Student: The surface this nanobody covers is a patch of loops, with neighbouring helix and strand, on a Streptomyces protein of the pyridoxamine 5'-phosphate oxidase family.

The target is: MSRATVELPAGTRAFLTSPRTATLTTLRPDGTPHVTPVHFTFDATTGLVRVTTRAAARKARNVSAGGPAARVALCQADGFRWVTLEGRAAVTDDPACLAEAVRRYTARYRTAPPTPLDLVVVEIAVDRVLSLNL

The starting binder is: QVQLVESGGGLVQAGGSLRLSCAASGITLSSSNSGWYRQAPGKERELVAGIYAGGLLIYYADSVKGRFTISRDNAKNTVYLQMNSLKPEDTAVYYCAARERGKLGPIYWGQGTQVTVSS

Predicted complex (target, then binder):
């Protein structure tokens, strides 16, 4: 039984491992965009992006309100190099998912994320990749 | 109805110890995220220590690491904060807080207990 993967070129995978800030775009219930800087992790094996945030944060509320059809985009840029990861997103507070997100964040950014009591994870199942100059 | 009842605050000399307790009703702490916030005069409320559902994740603020220990007694549905080597900078109102697991649920708050550390 094979696991679903998102195949990315080696340069794109390397770019996504650097400890940089990205932007996350979510849609408000009225369809207008909400964009903020985020830290994230990307698991190339599963195609999953993880963003830690607060349950009350606009990005988390936007994803939750969008239901199973909620689509989001995450863009990491460095000058003329960039990648956008698009996919369906969901919010989870499952204990194992929280611990995994904190572990991956800590590995990428060399410090623990903010961990408020209302910590949640936005999980993005990446199904579309756009990039330039990688 | 969720109730969080703090106890154990008071006045203590620098270098001393206090143990805060928070008895919970209407919420099961073993399956919740719970912990302690503090607020000093003129400052924002900050998370001091947290113990998360399932016990897989424990948090301490950098300012208290090695001095404070959070723990939970599931049978008594109570979360504790053992505060050792107290400093005047630890003077604040300490609030028990808890959040049930669920889609975007609220944080519940206790009324707070004063901790005053004299030099």
């Amino acid at each position: 039984m094979s696991r679903a993967t998102v195949e990315l070129p080696a340069g794109t995978r390397a770019f996504l491992t650097s400890p940089r800030t990205a932007t996350l775009t979510t849609l408000r219930p009225d369809g207008t965009p909400h964009v903020t800087p985020v830290h994230f992790t990307f698991d190339a094996t599963t195609g999953l992006v993880r963003v830690t945030t607060r349950a009350a944060a606009r990005k988390a509320r936007n994803v939750s309100a969008g239901g199973p059809a909620a689509r989001v985009a995450l863009c990491q840029a460095d000058g003329f190099r960039w990648v956008t990861l698009e996919g369906r997103a969901a919010v989870t507070d499952d204990p194992a998912c929280l611990a995994e997100a904190v572990r991956r964040y800590t590995a990428r950014y060399r410090t623990a994320p903010p961990t408020p009591l209302d910590l949640v994870v936005v999980e993005i199942a990446v199904d579309r990749v756009l990039s330039l100059n990688l | 109805q969720v109730q969080l009842v703090e106890s154990g605050g008071g006045l203590v000399q620098a270098g001393g110890s206090l143990r805060l307790s928070c008895a919970a009703s209407g919420i099961t702490l073993s399956s919740s995220n719970s912990g302690w916030y503090r607020q000093a005069p003129g400052k924002e409320r900050e998370l001091v220590a947290g113990i998360y559902a399932g016990g897989l994740l424990i948090y301490y603020a950098d300012s208290v690491k090695g001095r404070f220990t959070i723990s939970r007694d599931n049978a008594k549905n109570t979360v504790y904060l053992q505060m050792n080597s107290l400093k005047p900078e630890d003077t604040a109102v300490y609030y028990c807080a808890a959040r049930e697991r669920g889609k975007l649920g609220p944080i519940y708050w206790g009324q707070g207990t004063q901790v005053t550390v004299s030099s």

Tutor: Every structure and binding outcome here is a computational prediction, not an observation. Numbering runs sequentially along each chain, with no antibody scheme. The binder's CDR1, CDR2 and framework meet the target's T115–L117 loop, CDR2 also reaches the P95–V102 helix, and CDR3 lies by the target's D93 and D118. Each variant is compared with the parent, the best design so far.

Student: Is the binder variant with Y52R, L104V and I107V predicted to improve on the start?

Tutor: No, it is a large step backward, with no reliable pose. In CDR2, Y52 lay against the target's T115–L117 and hydrogen-bonded to that backbone; in CDR3, L104 and I107 touched the target's A55 and D118. Arginine may suit the largely nonpolar loop poorly, but no change is isolated.

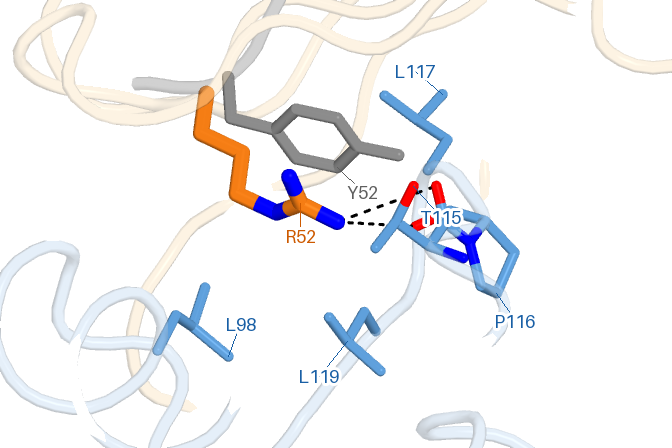
Y52R beside the target's T115–L117, with the old side chain gray, the new one orange and target residues blue. Throughout, dashed lines are the polar contacts of just the one model drawn; only those that persist from model to model count as bonds in the text.

Student: Does Y59R in CDR2 enhance binding?

Tutor: No, predicted binding is about the same. Arginine keeps tyrosine's contact with the target's T115 and adds a hydrogen bond to it, while the binder's L47 loses the target's P116. The start remains the parent.

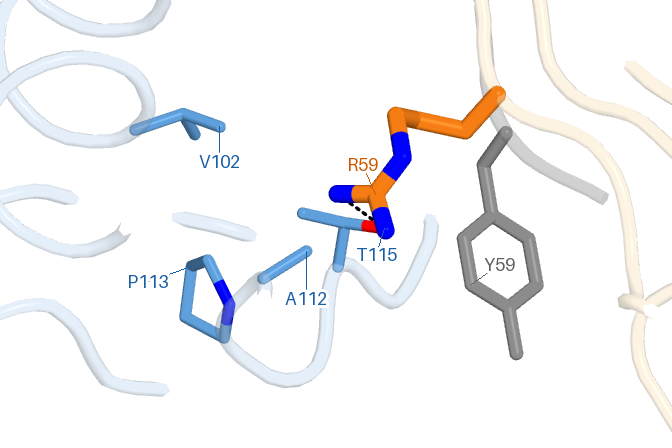
Y59R with the target's A112, P113 and T115.

Student: Do L56D, R101E and G102K together make a stronger binder, a weaker one, or neither?

Tutor: Much weaker, the prediction says, and the pose is uncertain. The binder's L56 covered the target's P95 and A96, while R101 formed a salt bridge with the target's D93 and G102 bonded to it through its backbone. Glutamate could repel D93, though all three changes are suspects.

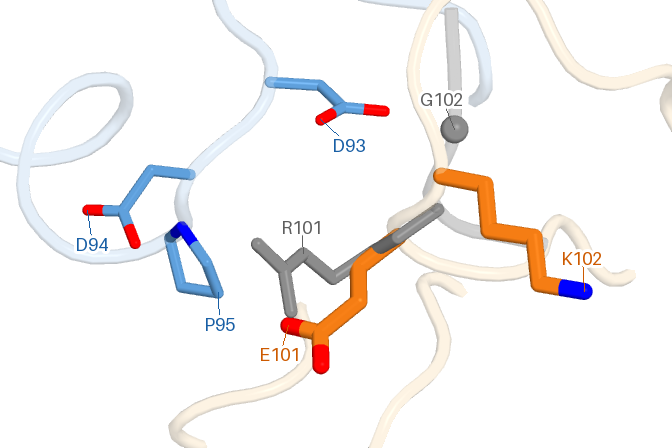
R101E and G102K by the target's D93–P95.

Student: With Y52F, L57M and R99K, would the binder hold on more firmly?

Tutor: Yes, it is expected to, and this becomes the parent. F52 gives up tyrosine's hydrogen bonds but sits against the target's L98, T115 and L117. M57 extends leucine's contact with the target's V102 to L98 and A99. K99 loses the D93 salt bridge and lies along the target's L117 and D118. Better nonpolar packing may outweigh the lost bonds, but the credit belongs to the set.

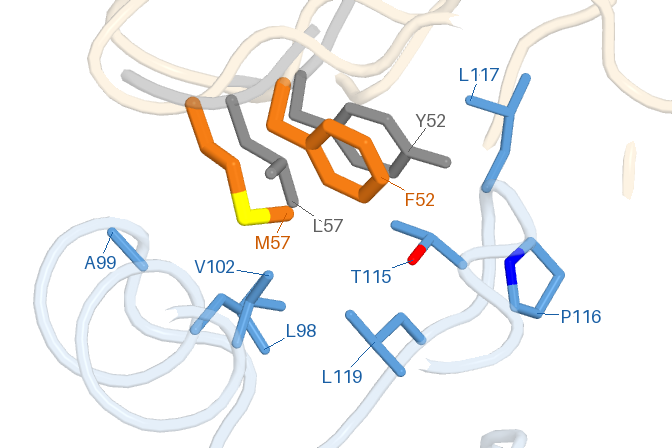
Y52F and L57M among the target's L98, A99, V102 and T115–L117.

Student: How would G35N, G50K and L56H change engagement with the target?

Tutor: They weaken it greatly in the prediction, leaving no dependable pose. The binder's two glycines only grazed the target's L117, so polar side chains there may be unwelcome beside that leucine. Histidine also replaces the binder's nonpolar cover on the target's P95 and A96.

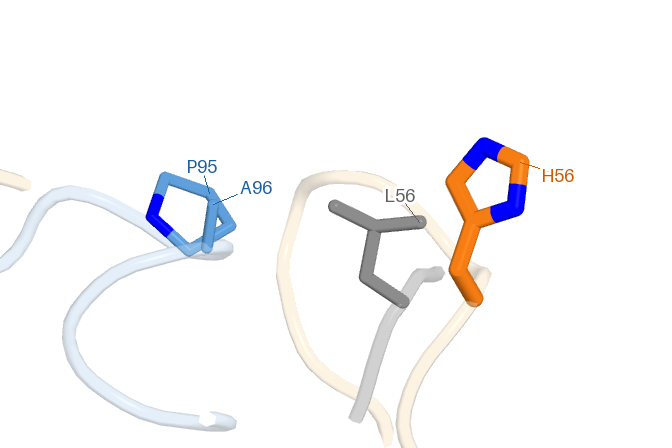
L56H laid onto the earlier design's pose, near the target's P95 and A96.

Student: Is L104W predicted to improve on the parent?

Tutor: No, they are roughly equal. This CDR3 leucine hardly reached the target's A55, and tryptophan rests on the target's S64 instead. The position seems peripheral, so the parent stays.

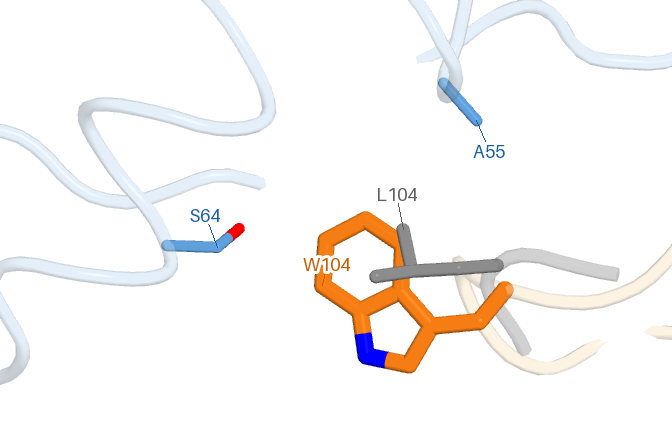
L104W with the target's A55 and S64.

Student: Do G35W, G50R and K99V enhance binding?

Tutor: No, they sharply reduce predicted binding, and no trustworthy pose emerges. Two bulky side chains replace glycines near the target's L117 and may crowd it, while valine is much shorter than the lysine lying along L117 and D118.

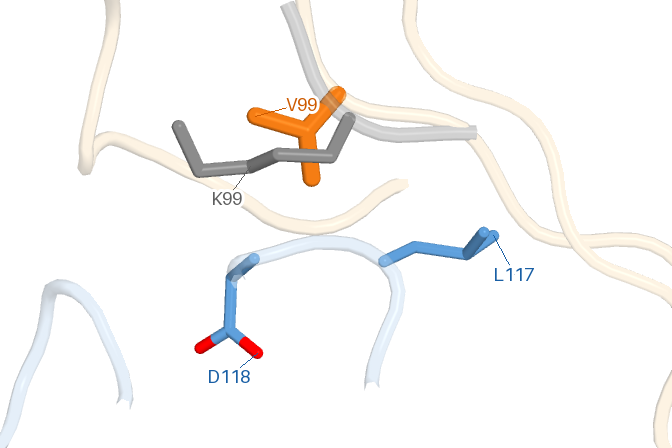
K99V laid onto the earlier design's pose, by the target's L117 and D118.

Student: Where does K103L fall: stronger, weaker or no change?

Tutor: Stronger, by prediction, so it is carried forward. The CDR3 lysine had no consistent contact, whereas leucine settles on the target's V91, T92 and D93. The binder's R101 also gains a hydrogen bond to the D93 backbone. This change stands alone, and suggests that the strand rewards a nonpolar partner.

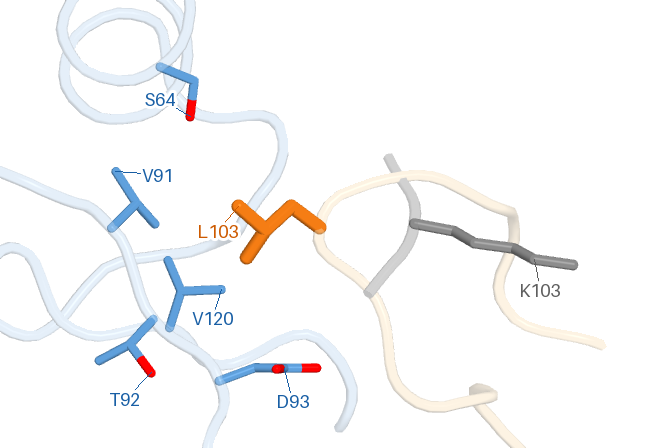
K103L with the target's V91–D93 and V120.

Student: Would S34V in CDR1 give a firmer hold?

Tutor: No, the modelled hold is about as firm as before. Valine, like serine, only brushes the target's L117, and the binder's L47 loses the target's P116. It is not kept.

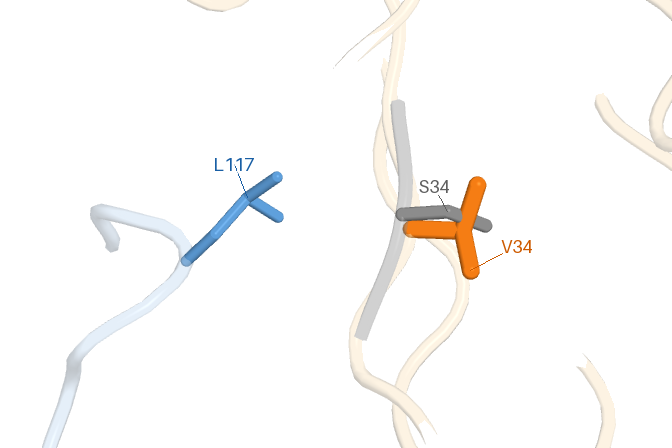
S34V near the target's L117.

Student: What does G50L do to engagement?

Tutor: It leaves predicted engagement about level, and is dropped. The CDR2 leucine reaches the target's P116 and L117, but the binder's L47 loses both. The binder's F52 swaps L117 for the target's L98 and L119, and I107 picks up L117. A larger side chain fits here, but apparently just redistributes the packing.

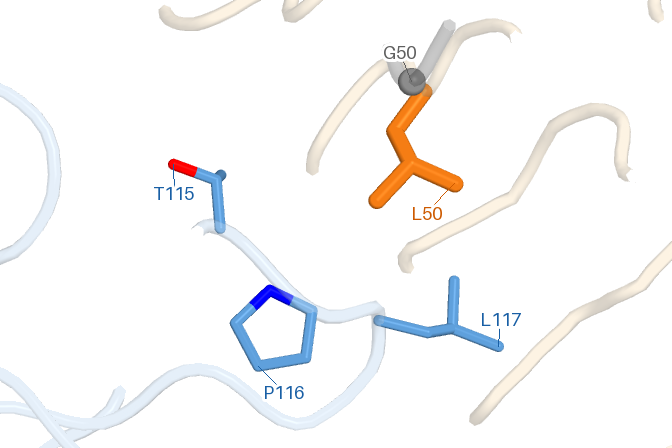
G50L against the target's T115–L117.

Student: Is Y59F a predicted improvement?

Tutor: No, it is roughly equal, and the parent stands. Phenylalanine rests on the target's T115 as tyrosine did, and the binder's F52 gains contact with the target's L98. The hydroxyl seems dispensable.

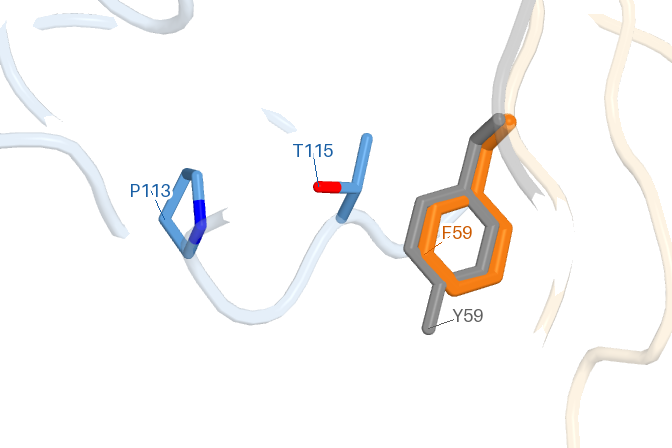
Y59F with the target's P113 and T115.

Student: Do A97F, R101K and G102T in CDR3 enhance binding?

Tutor: No, computed binding falls steeply, with no convincing pose. Lysine keeps the charge but may not reproduce arginine's bonds to the target's D93. Threonine could distort the backbone that bonds to D93, and phenylalanine adds bulk where alanine skimmed the target's L117. These effects cannot be separated.

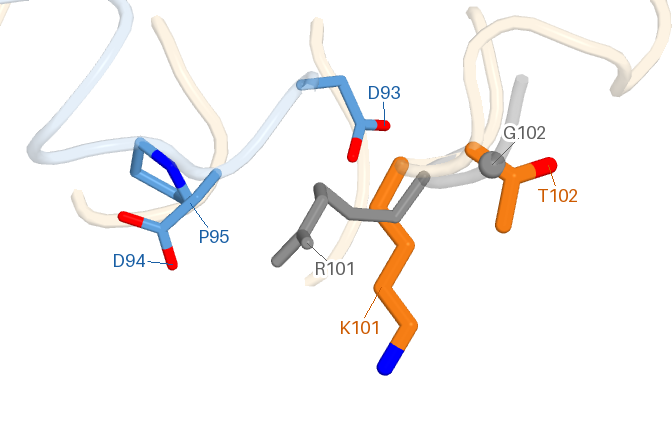
R101K and G102T laid onto the earlier design's pose, by the target's D93–P95.

Student: Are S31T, M57L and L104S together stronger, weaker or no different?

Tutor: Stronger in the prediction, making this the new parent. The restored L57 touches the target's L98, A99 and V102, whereas methionine in the outgoing parent touched only L98 and V102. Binder positions 31 and 104 make no lasting contact before or after. That small difference does not clearly explain the gain.

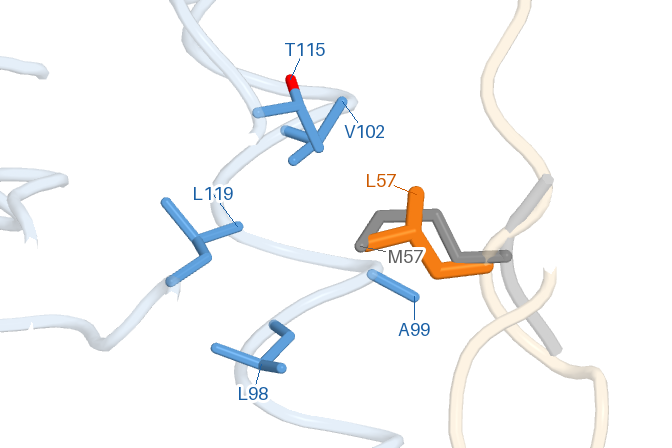
M57L with the target's L98, A99 and V102.

Student: Would the binder hold more firmly with N33W?

Tutor: No, far less firmly by prediction, and without a settled pose. This CDR1 asparagine lay against the target's L117 and hydrogen-bonded to its backbone. Tryptophan probably cannot keep that bond or fit the same space, and this single change accounts for the loss.

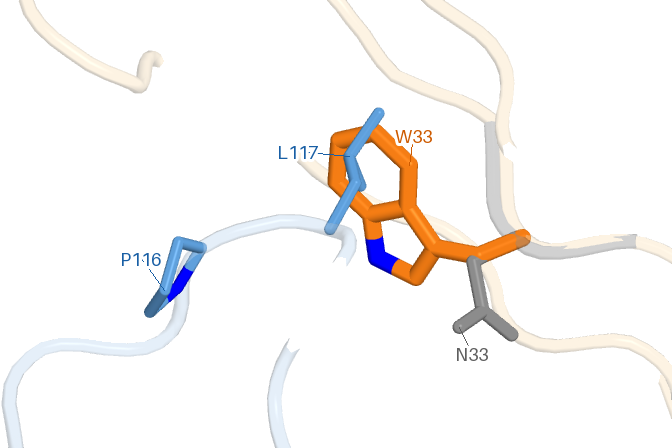
N33W laid onto the earlier design's pose, beside the target's P116 and L117.

Student: How do A98Q, K99D and L103D in CDR3 affect engagement?

Tutor: They weaken predicted engagement greatly, and the pose is unresolved. The binder's A98 scarcely met the target's L117, K99 lay on L117 and D118, and L103 covered V91–D93. Placing aspartates near the target's D118 and D93 plausibly brings repulsion as well as lost packing.

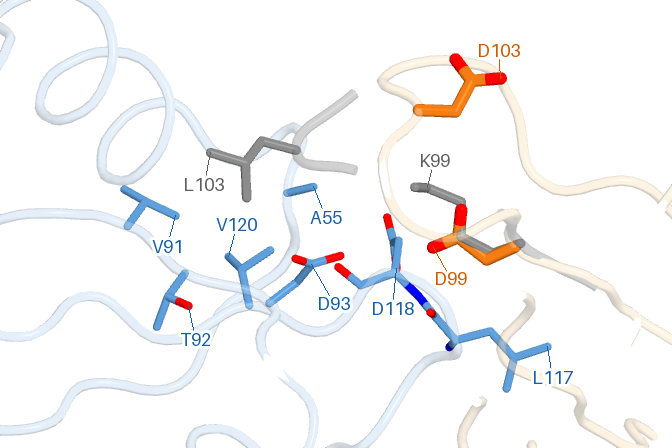
L103D and K99D laid onto the earlier design's pose, near the target's V91–D93, L117 and D118.

Student: Are L57Q, Y59W and R101M predicted to improve on the parent?

Tutor: No, they are a large step backward. Of leucine's contacts with the target's helix, Q57 keeps only V102. M101 still touches the target's D93 and P95 but cannot form the salt bridge. W59 adds hydrogen bonds to the target's T115 and P113 backbone, which apparently do not compensate.

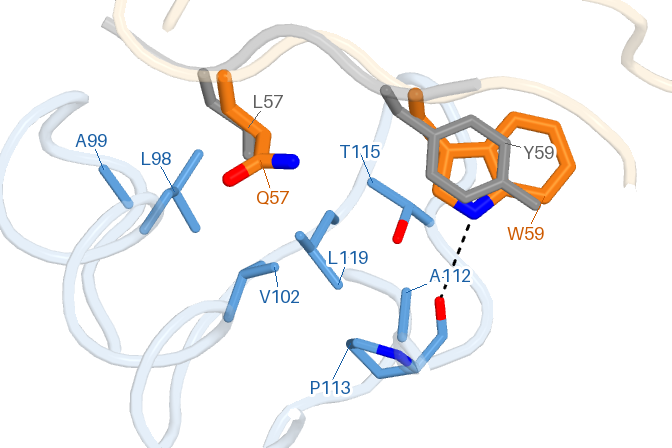
L57Q and Y59W with the target's L98, A99, V102, P113 and T115.

Student: Do N33Y, Y59R and I107K enhance binding?

Tutor: No, they greatly reduce predicted binding. Y33 abandons the target's L117 for L98 and a hydrogen bond to the D93 backbone. R59 touches the target's T115 and now A112. K107, replacing a marginal isoleucine, forms a salt bridge with the target's D118 but approaches its positively charged R54. Y59R alone was neutral in the starting design, so suspicion falls on the other two.

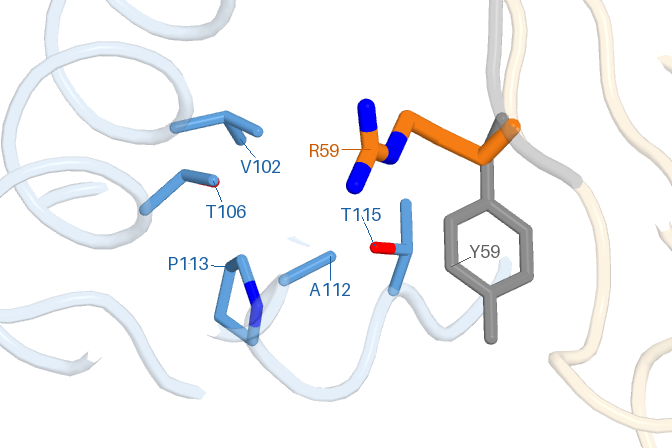
Y59R with the target's A112, P113 and T115.

Student: Which design is best overall?

Tutor: The one carrying S31T, Y52F, R99K, K103L and L104S, with leucine back at 57. It is predicted to bind far better than the start, with a confidently modelled interface.

Its sequence is: QVQLVESGGGLVQAGGSLRLSCAASGITLSTSNSGWYRQAPGKERELVAGIFAGGLLIYYADSVKGRFTISRDNAKNTVYLQMNSLKPEDTAVYYCAAKERGLSGPIYWGQGTQVTVSS

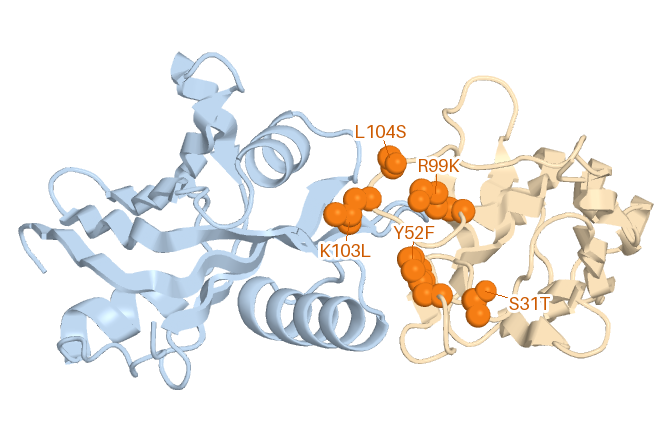
The final complex, with the target pale blue, the binder pale orange and side chains that differ from the start as orange spheres.

Student: What does this target want from a binder?

Tutor: The predictions favor surrounding the target's L117 with the binder's N33, Y37, L47, F52 and K99, keeping the compact asparagine at 33 for its backbone hydrogen bond. They favor nonpolar side chains at binder positions 52, 56 and 57 against the target's P95–V102 helix, and leucine at 103 on its V91–D93 stretch. The target's D93 is best served by the binder's R101 and the backbone of G102. Binder positions 34, 59 and 104 look tolerant.

The predictions disfavor a large aromatic at binder position 33. Less certainly, because these changes came in groups, they warn against acidic residues near the target's D93 and D118, polar replacements for the binder's helix-facing leucines, and filling its G35 and G50 together with polar or charged side chains.